# A nanobody against a plasmid maintenance killer protein

The target was a plasmid maintenance system killer protein from the Terrabacteria group, or possibly one domain of it. Its site combined a helical face with a neighboring strand and adjoining loops.

Target sequence: MAFERQAYKRLDILEAAPNKEALMQLPSNRFEALSGDRKGQYSIRINNKWRICFNWPDDSPTPFNIEIVDYH

Starting nanobody: QVQLQESGGGLVQAGGSLRLSCAASGSTSNILRLGWYRQAPGKQRELLASINRAGKTYYADSVKDRFTISRDNAKNTVYLQINSLKPEDTAVYYCNSQVVSIGKPNEDYWGQGTQVTVSS

Modelled complex:
């Protein structure tokens, strides 16, 4: 079970989701609205160290600015 | 690392069609999206179309009813069908992959480009 496989699985979940509410409904995502320097962004969890951050305004059909960042 | 190899360009008369191909190789599992851009002399490179991991597509307004992007996941190849070509479509067409990087900015990889020349 390599980190890369966990990351790509979570990326696939993100990119297949019809909206950000669908991400909230899967508890393993640990969906979070971000604050501070990332206000307006959201995240979902890959593992204890890494998360996927992205923008998803209400008028967008897809997320964008997708990045893998650490928890901090 | 991702390597991209384009093909399918050439000389075509106005009203004609071409199918461009872009074969991706290397570490392709971290590709977020594959896309096609073009650049005419003296102009900035412009995004034409892209396709993400889920198969969702984007098209620039200037081309959306004439160009079609598609992907063959088994071959790691993305295609751009370009129809009803106009002299204004003359440019070098580039394949791009946007690749997610862990803990650092995402990276873009580019192909060498393929020339499309549309004569009137």

All structures and binding changes described here were computational predictions, and none was confirmed by measurement. Numbering runs sequentially along each chain rather than by an antibody scheme.

In the starting model, the nanobody's CDR1 and CDR2 lay along the target helix bearing Tyr8, Leu11, Asp12 and Glu15, while CDR3 ran beside target Ile66 to Ile68. Each candidate was made from the best design so far, called the template.

## CDR1, CDR2 and the helical face

Changing Asn30 to Arg in CDR1 was predicted to be tolerated, with no clear gain. Both side chains rested against target Tyr8, so the added length and charge found no new partner, and binder Arg53 lost contact with target Leu11. The starting design remained the template.

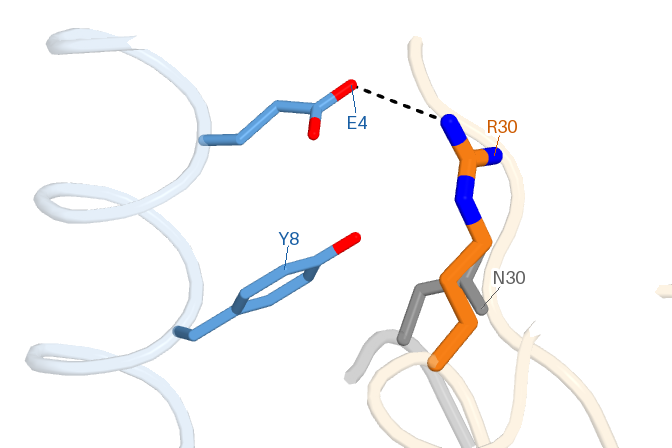
Asn30 to Arg, with the old side chain in gray, the new one in orange, and target Glu4 and Tyr8 in blue. Here and below, any dashes link polar atoms that lie close in one sampled model; the text goes by what most predictions agree on, which may be fewer bonds.

Ser29 to Ala in CDR1, together with Arg53 to Gly in CDR2, came out behind in the prediction. Ser29 had touched target Tyr8, while Arg53 had lain across target Leu11 and Glu15 and formed a salt bridge with Asp12. The candidate could not be placed reliably and was dropped. Losing the arginine's charge and bulk seemed the likelier cause, though neither substitution was tested alone.

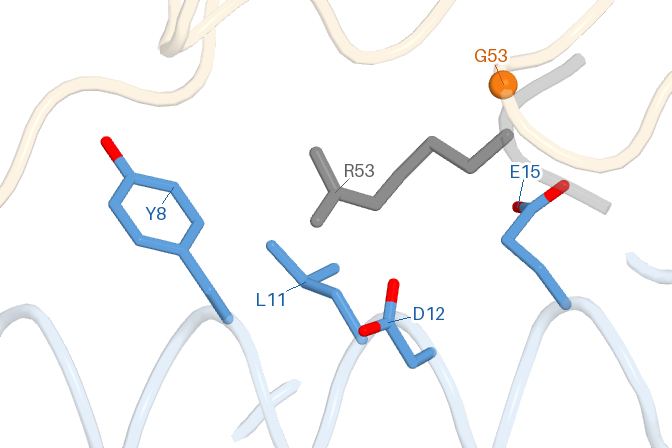
Arg53 to Gly, with target Tyr8, Leu11, Asp12 and Glu15.

Pairing Ala54 to Val in CDR2 with Ser101 to Leu in CDR3 was predicted to be advantageous. Alanine had reached only target Glu15, whereas valine also covered Asp12 and Ala16. Position 101 merely grazed target Ile68 before and after. Fuller packing against the helix was a plausible explanation, although binder Arg53 lost contact with target Glu15, and binder Lys56 with target Thr62. The two substitutions could not be judged separately, and both entered the template.

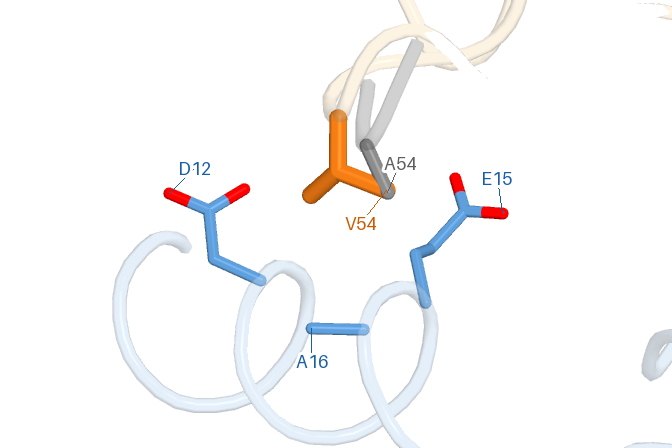
Ala54 to Val, with target Asp12, Glu15 and Ala16.

Ser29 to Asn came out level in the prediction. The amide leaned on target Tyr8 much as serine had, suggesting that either small polar group could sit beside the ring. The template kept serine.

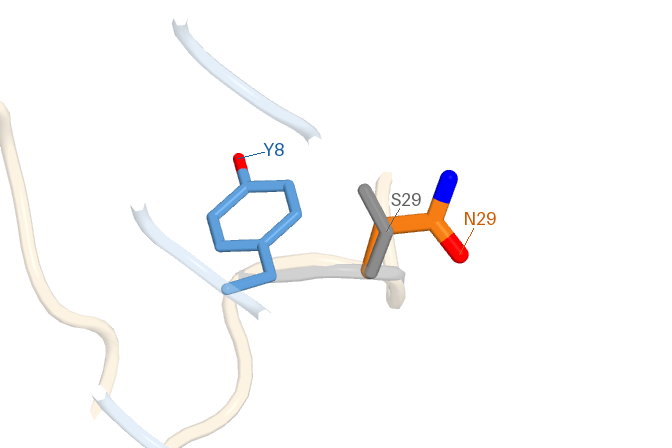
Ser29 to Asn, beside target Tyr8.

A candidate carrying Asn30 to Ser and Leu101 to Gly was predicted to be tolerated. Serine maintained the contact with target Tyr8 and glycine still brushed target Ile68, while binder Val100 slipped off target Glu67. The leucine side chain therefore seemed dispensable, which pointed indirectly to Val54 as the source of the earlier gain. The template was unchanged.

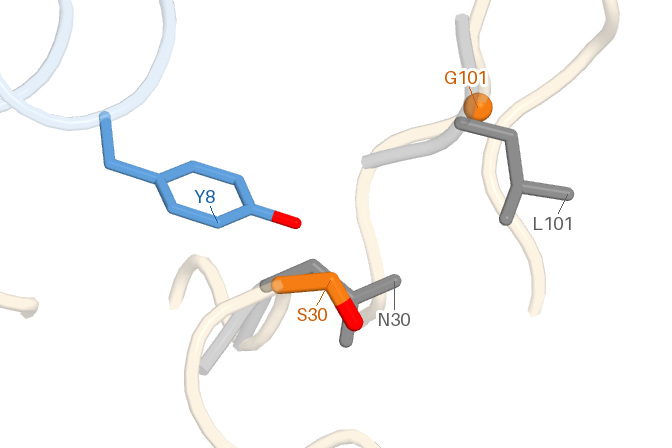
Asn30 to Ser and Leu101 to Gly, with target Tyr8.

## CDR3 and the target strand

Asn52 to Pro in CDR2, combined with Gly103 to Asp in CDR3, was predicted to be severely damaging. Asn52 had packed against target Glu15 and hydrogen-bonded to it, and Gly103 had shared a backbone hydrogen bond with target Ile68. No convincing complex emerged, and the pair was discarded. Proline cannot donate a hydrogen bond, and aspartate may have been repelled by target Glu67 and Asp70, so either could have been responsible.

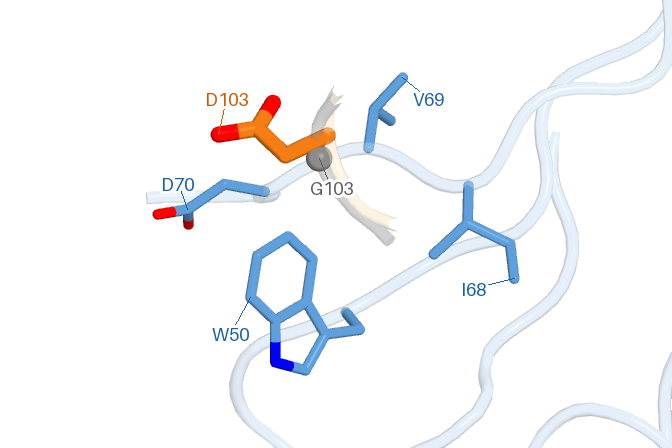
Gly103 to Asp, with target Trp50, Ile68, Val69 and Asp70.

Thr28 to Ile in CDR1, combined with Gly103 to Asn, came out ahead in the prediction. Neither residue at position 28 made a lasting target contact. Asn103 kept the backbone bond to target Ile68 and added a hydrogen bond to the backbone of Asp70. This longer hold on the strand may explain the gain, though it was not isolated from the Ile28 substitution.

Elsewhere, binder Arg33 and Asn52 gained bonds to the backbone of target Pro63 and Glu15, respectively, and binder Val100 exchanged target Glu67 for Leu11. Binder Asn30 eased away from target Tyr8, and binder Lys56 lost its bond to target Glu15. Both substitutions were carried forward.

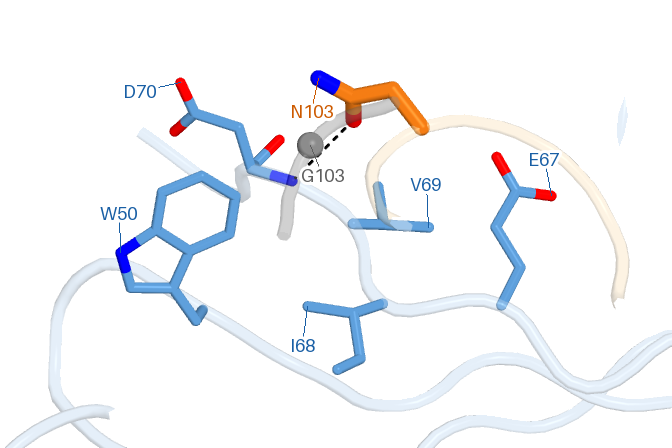
Gly103 to Asn, with target Trp50, Glu67, Ile68, Val69 and Asp70.

## Between helix and strand

Leu32 to Gln in CDR1 fell far behind in the prediction. Leucine had rested on target Ile66, near Leu11, and with glutamine the nanobody had no dependable placement. A polar amide was probably a poor match for this hydrophobic patch, despite its similar size. Leucine stayed.

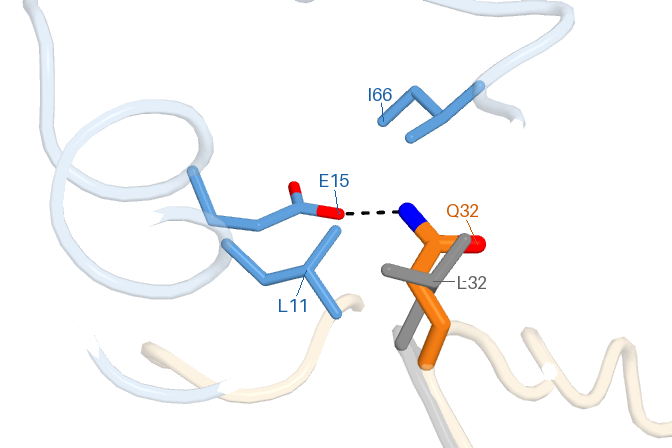
Leu32 to Gln, with target Leu11, Glu15 and Ile66.

Leu32 to Ser, with Lys56 to Asn in CDR2, was predicted to be strongly damaging. In the template, Leu32 met target Ile66, while Lys56 lay against target Ala16 and bonded to the backbone of Ala17. The shorter replacements may have failed to reach these partners, but the model was too uncertain to show this or to apportion the loss. Neither was kept.

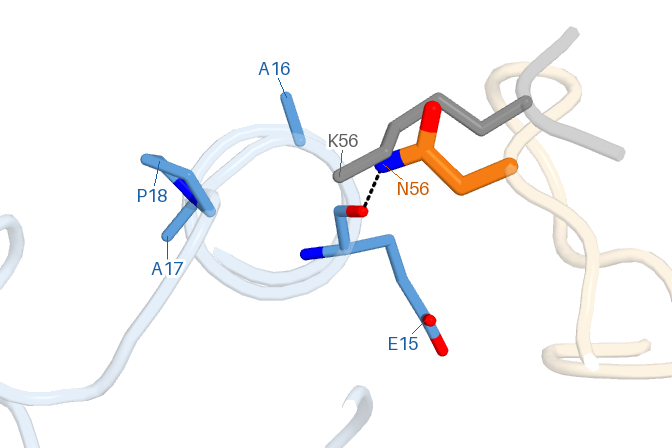
Lys56 to Asn, with target Glu15, Ala16, Ala17 and Pro18.

## CDR3 along the target backbone

With Asn103 to Thr, the candidate came out far behind in the prediction. Threonine held no persistent contact, giving up the bonds to target Ile68 and Asp70. Contacts shifted in all three CDRs, and new ones, such as binder Ile102 against target Phe3, did not compensate. Threonine branches close to the backbone and may have resisted a loop shape available to glycine and asparagine. The template retained Asn103.

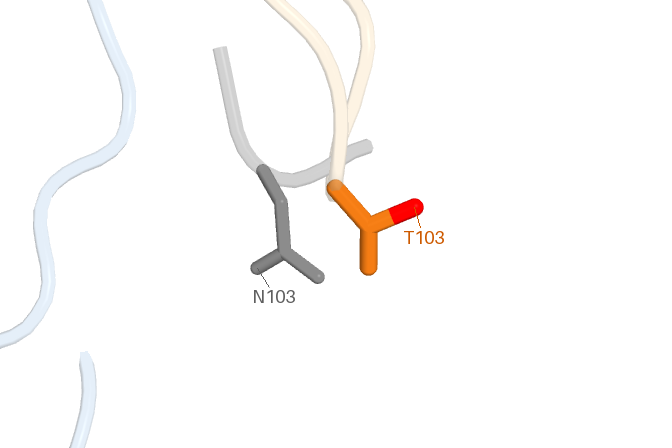
Asn103 to Thr, with the old binder superimposed on the new pose and no target residue near enough to draw.

Asn106 to His was predicted to be highly damaging. Asparagine had hydrogen-bonded to the backbone of target Asn65 and Ile66, and had also paired its own backbone with Ile66. Histidine only skimmed these residues, and binder Pro105 lost its contact with target Asn65. The ring was probably too bulky for the chains to approach closely, and the substitution was not adopted.

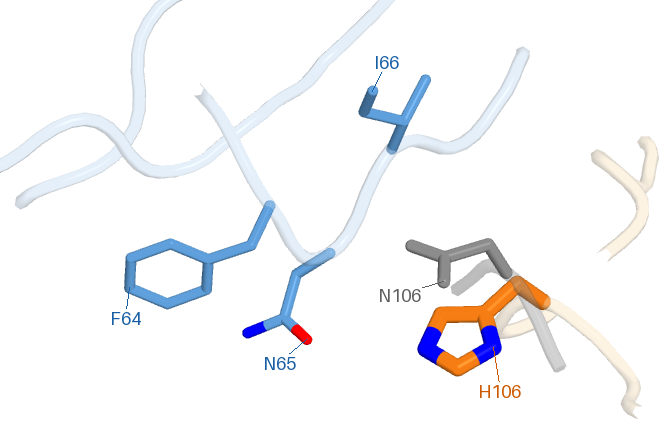
Asn106 to His, with target Phe64, Asn65 and Ile66.

Asn30 to Arg, together with Asn106 to Ser, was predicted to be tolerated. Arginine settled against target Tyr8, which Asn30 now only brushed. Serine preserved the backbone pairing with target Ile66 but lost asparagine's other hydrogen bonds. A small residue thus seemed to fit where histidine had not, although one substitution could have masked a cost of the other. The template stayed as it was.

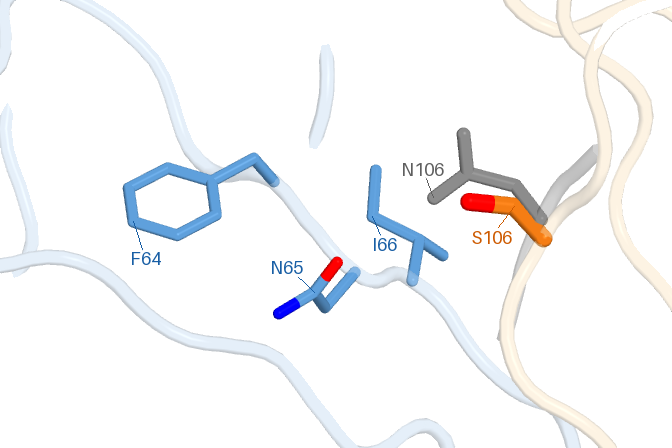
Asn106 to Ser, with target Phe64, Asn65 and Ile66.

## The helix and the loop before the strand

Leu32 to Met, with Pro105 to Glu in CDR3, came out far behind in the prediction. The original residues had contacted target Ile66 and Asn65, respectively, and the candidate gave no trustworthy arrangement. Methionine is hydrophobic but shaped differently from leucine, while glutamate would loosen the loop and add charge near target Glu67. Either might have accounted for the result, and both were set aside.

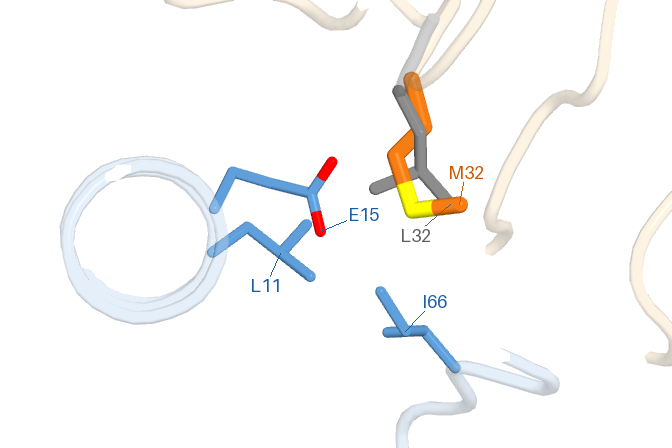
Leu32 to Met, with target Leu11, Glu15 and Ile66.

Asn30 to Arg, made alone on the current template, was predicted to be advantageous. Both residues only grazed target Tyr8, so the contacts did not explain the gain. The same substitution had been neutral in the starting design, suggesting a dependence on context. It had also been neutral alongside Ser106, which implied that the serine carried a cost. Arg30 joined the template.

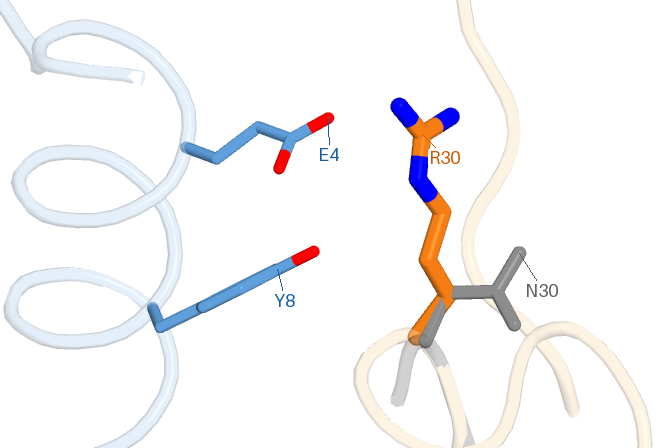
Asn30 to Arg, with target Glu4 and Tyr8.

Leu32 to Ser, made alone, was predicted to be severely damaging. Serine lost target Ile66 and scarcely reached Leu11 and Glu15. In CDR3, Leu101 and Asn103 lost their bonds to target Ile68 and Asp70, respectively, and gains such as a salt bridge from binder Arg30 to target Glu4 did not make up for this. Leucine, which was retained, may therefore have helped to seat CDR3 as well.

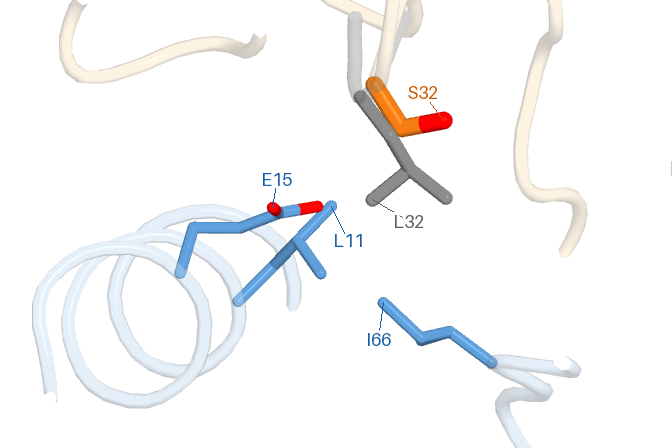
Leu32 to Ser, with target Leu11, Glu15 and Ile66.

The candidate with Val54 to Ile and Pro105 to Ser came out far behind in the prediction. Isoleucine contacted target Asp12 and Ala16 just as valine had, whereas serine traded proline's packing against target Asn65 for glancing contacts with Asn65 to Glu67. Binder Arg53 moved from target Leu11 to Tyr8, and binder Ser29 left that ring. A more flexible CDR3 or crowding at the helix could each have contributed, and neither substitution was kept.

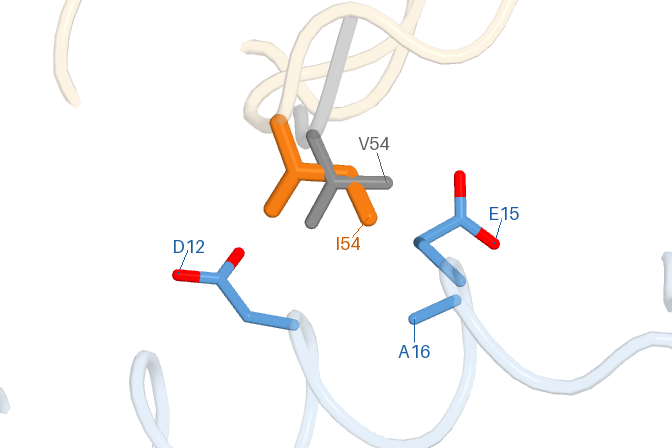
Val54 to Ile, with target Asp12, Glu15 and Ala16.

## The whole interface

The best design carried Thr28 to Ile, Asn30 to Arg, Ala54 to Val, Ser101 to Leu and Gly103 to Asn. It came out far ahead of the start in the prediction, with a confidently modelled interface.

Final nanobody: QVQLQESGGGLVQAGGSLRLSCAASGSISRILRLGWYRQAPGKQRELLASINRVGKTYYADSVKDRFTISRDNAKNTVYLQINSLKPEDTAVYYCNSQVVLINKPNEDYWGQGTQVTVSS

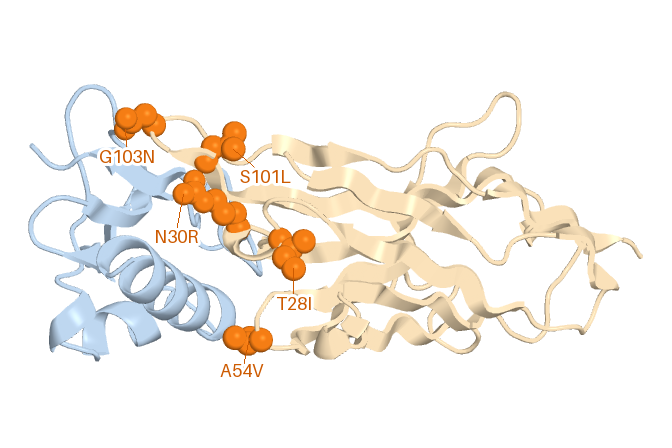
The final complex, with the target in pale blue, the binder in pale orange, and side chains that differ from the start as orange spheres.

The predictions favored a CDR3 that hydrogen-bonded along the target backbone from Asn65 to Asp70. Asparagine suited binder positions 103 and 106, while hydrophobic Val100 and Ile102 covered target Leu11, Trp50, Ile66 and Ile68. Leucine was preferred at binder position 32, against target Ile66. At the helix, the favored binder had Arg33 and Arg53 pairing with target Glu15 and Asp12, a hydrogen-bonding Asn52 and a compact hydrophobic Val54. Binder positions 29, 30 and 101 were more forgiving, with arginine preferred at 30 in the final setting.

The predictions argued most clearly against polar residues at binder position 32, threonine at 103 and histidine at 106. Replacing Asn52, Arg53, Lys56 or Pro105 also looked risky, though that evidence came only from paired substitutions.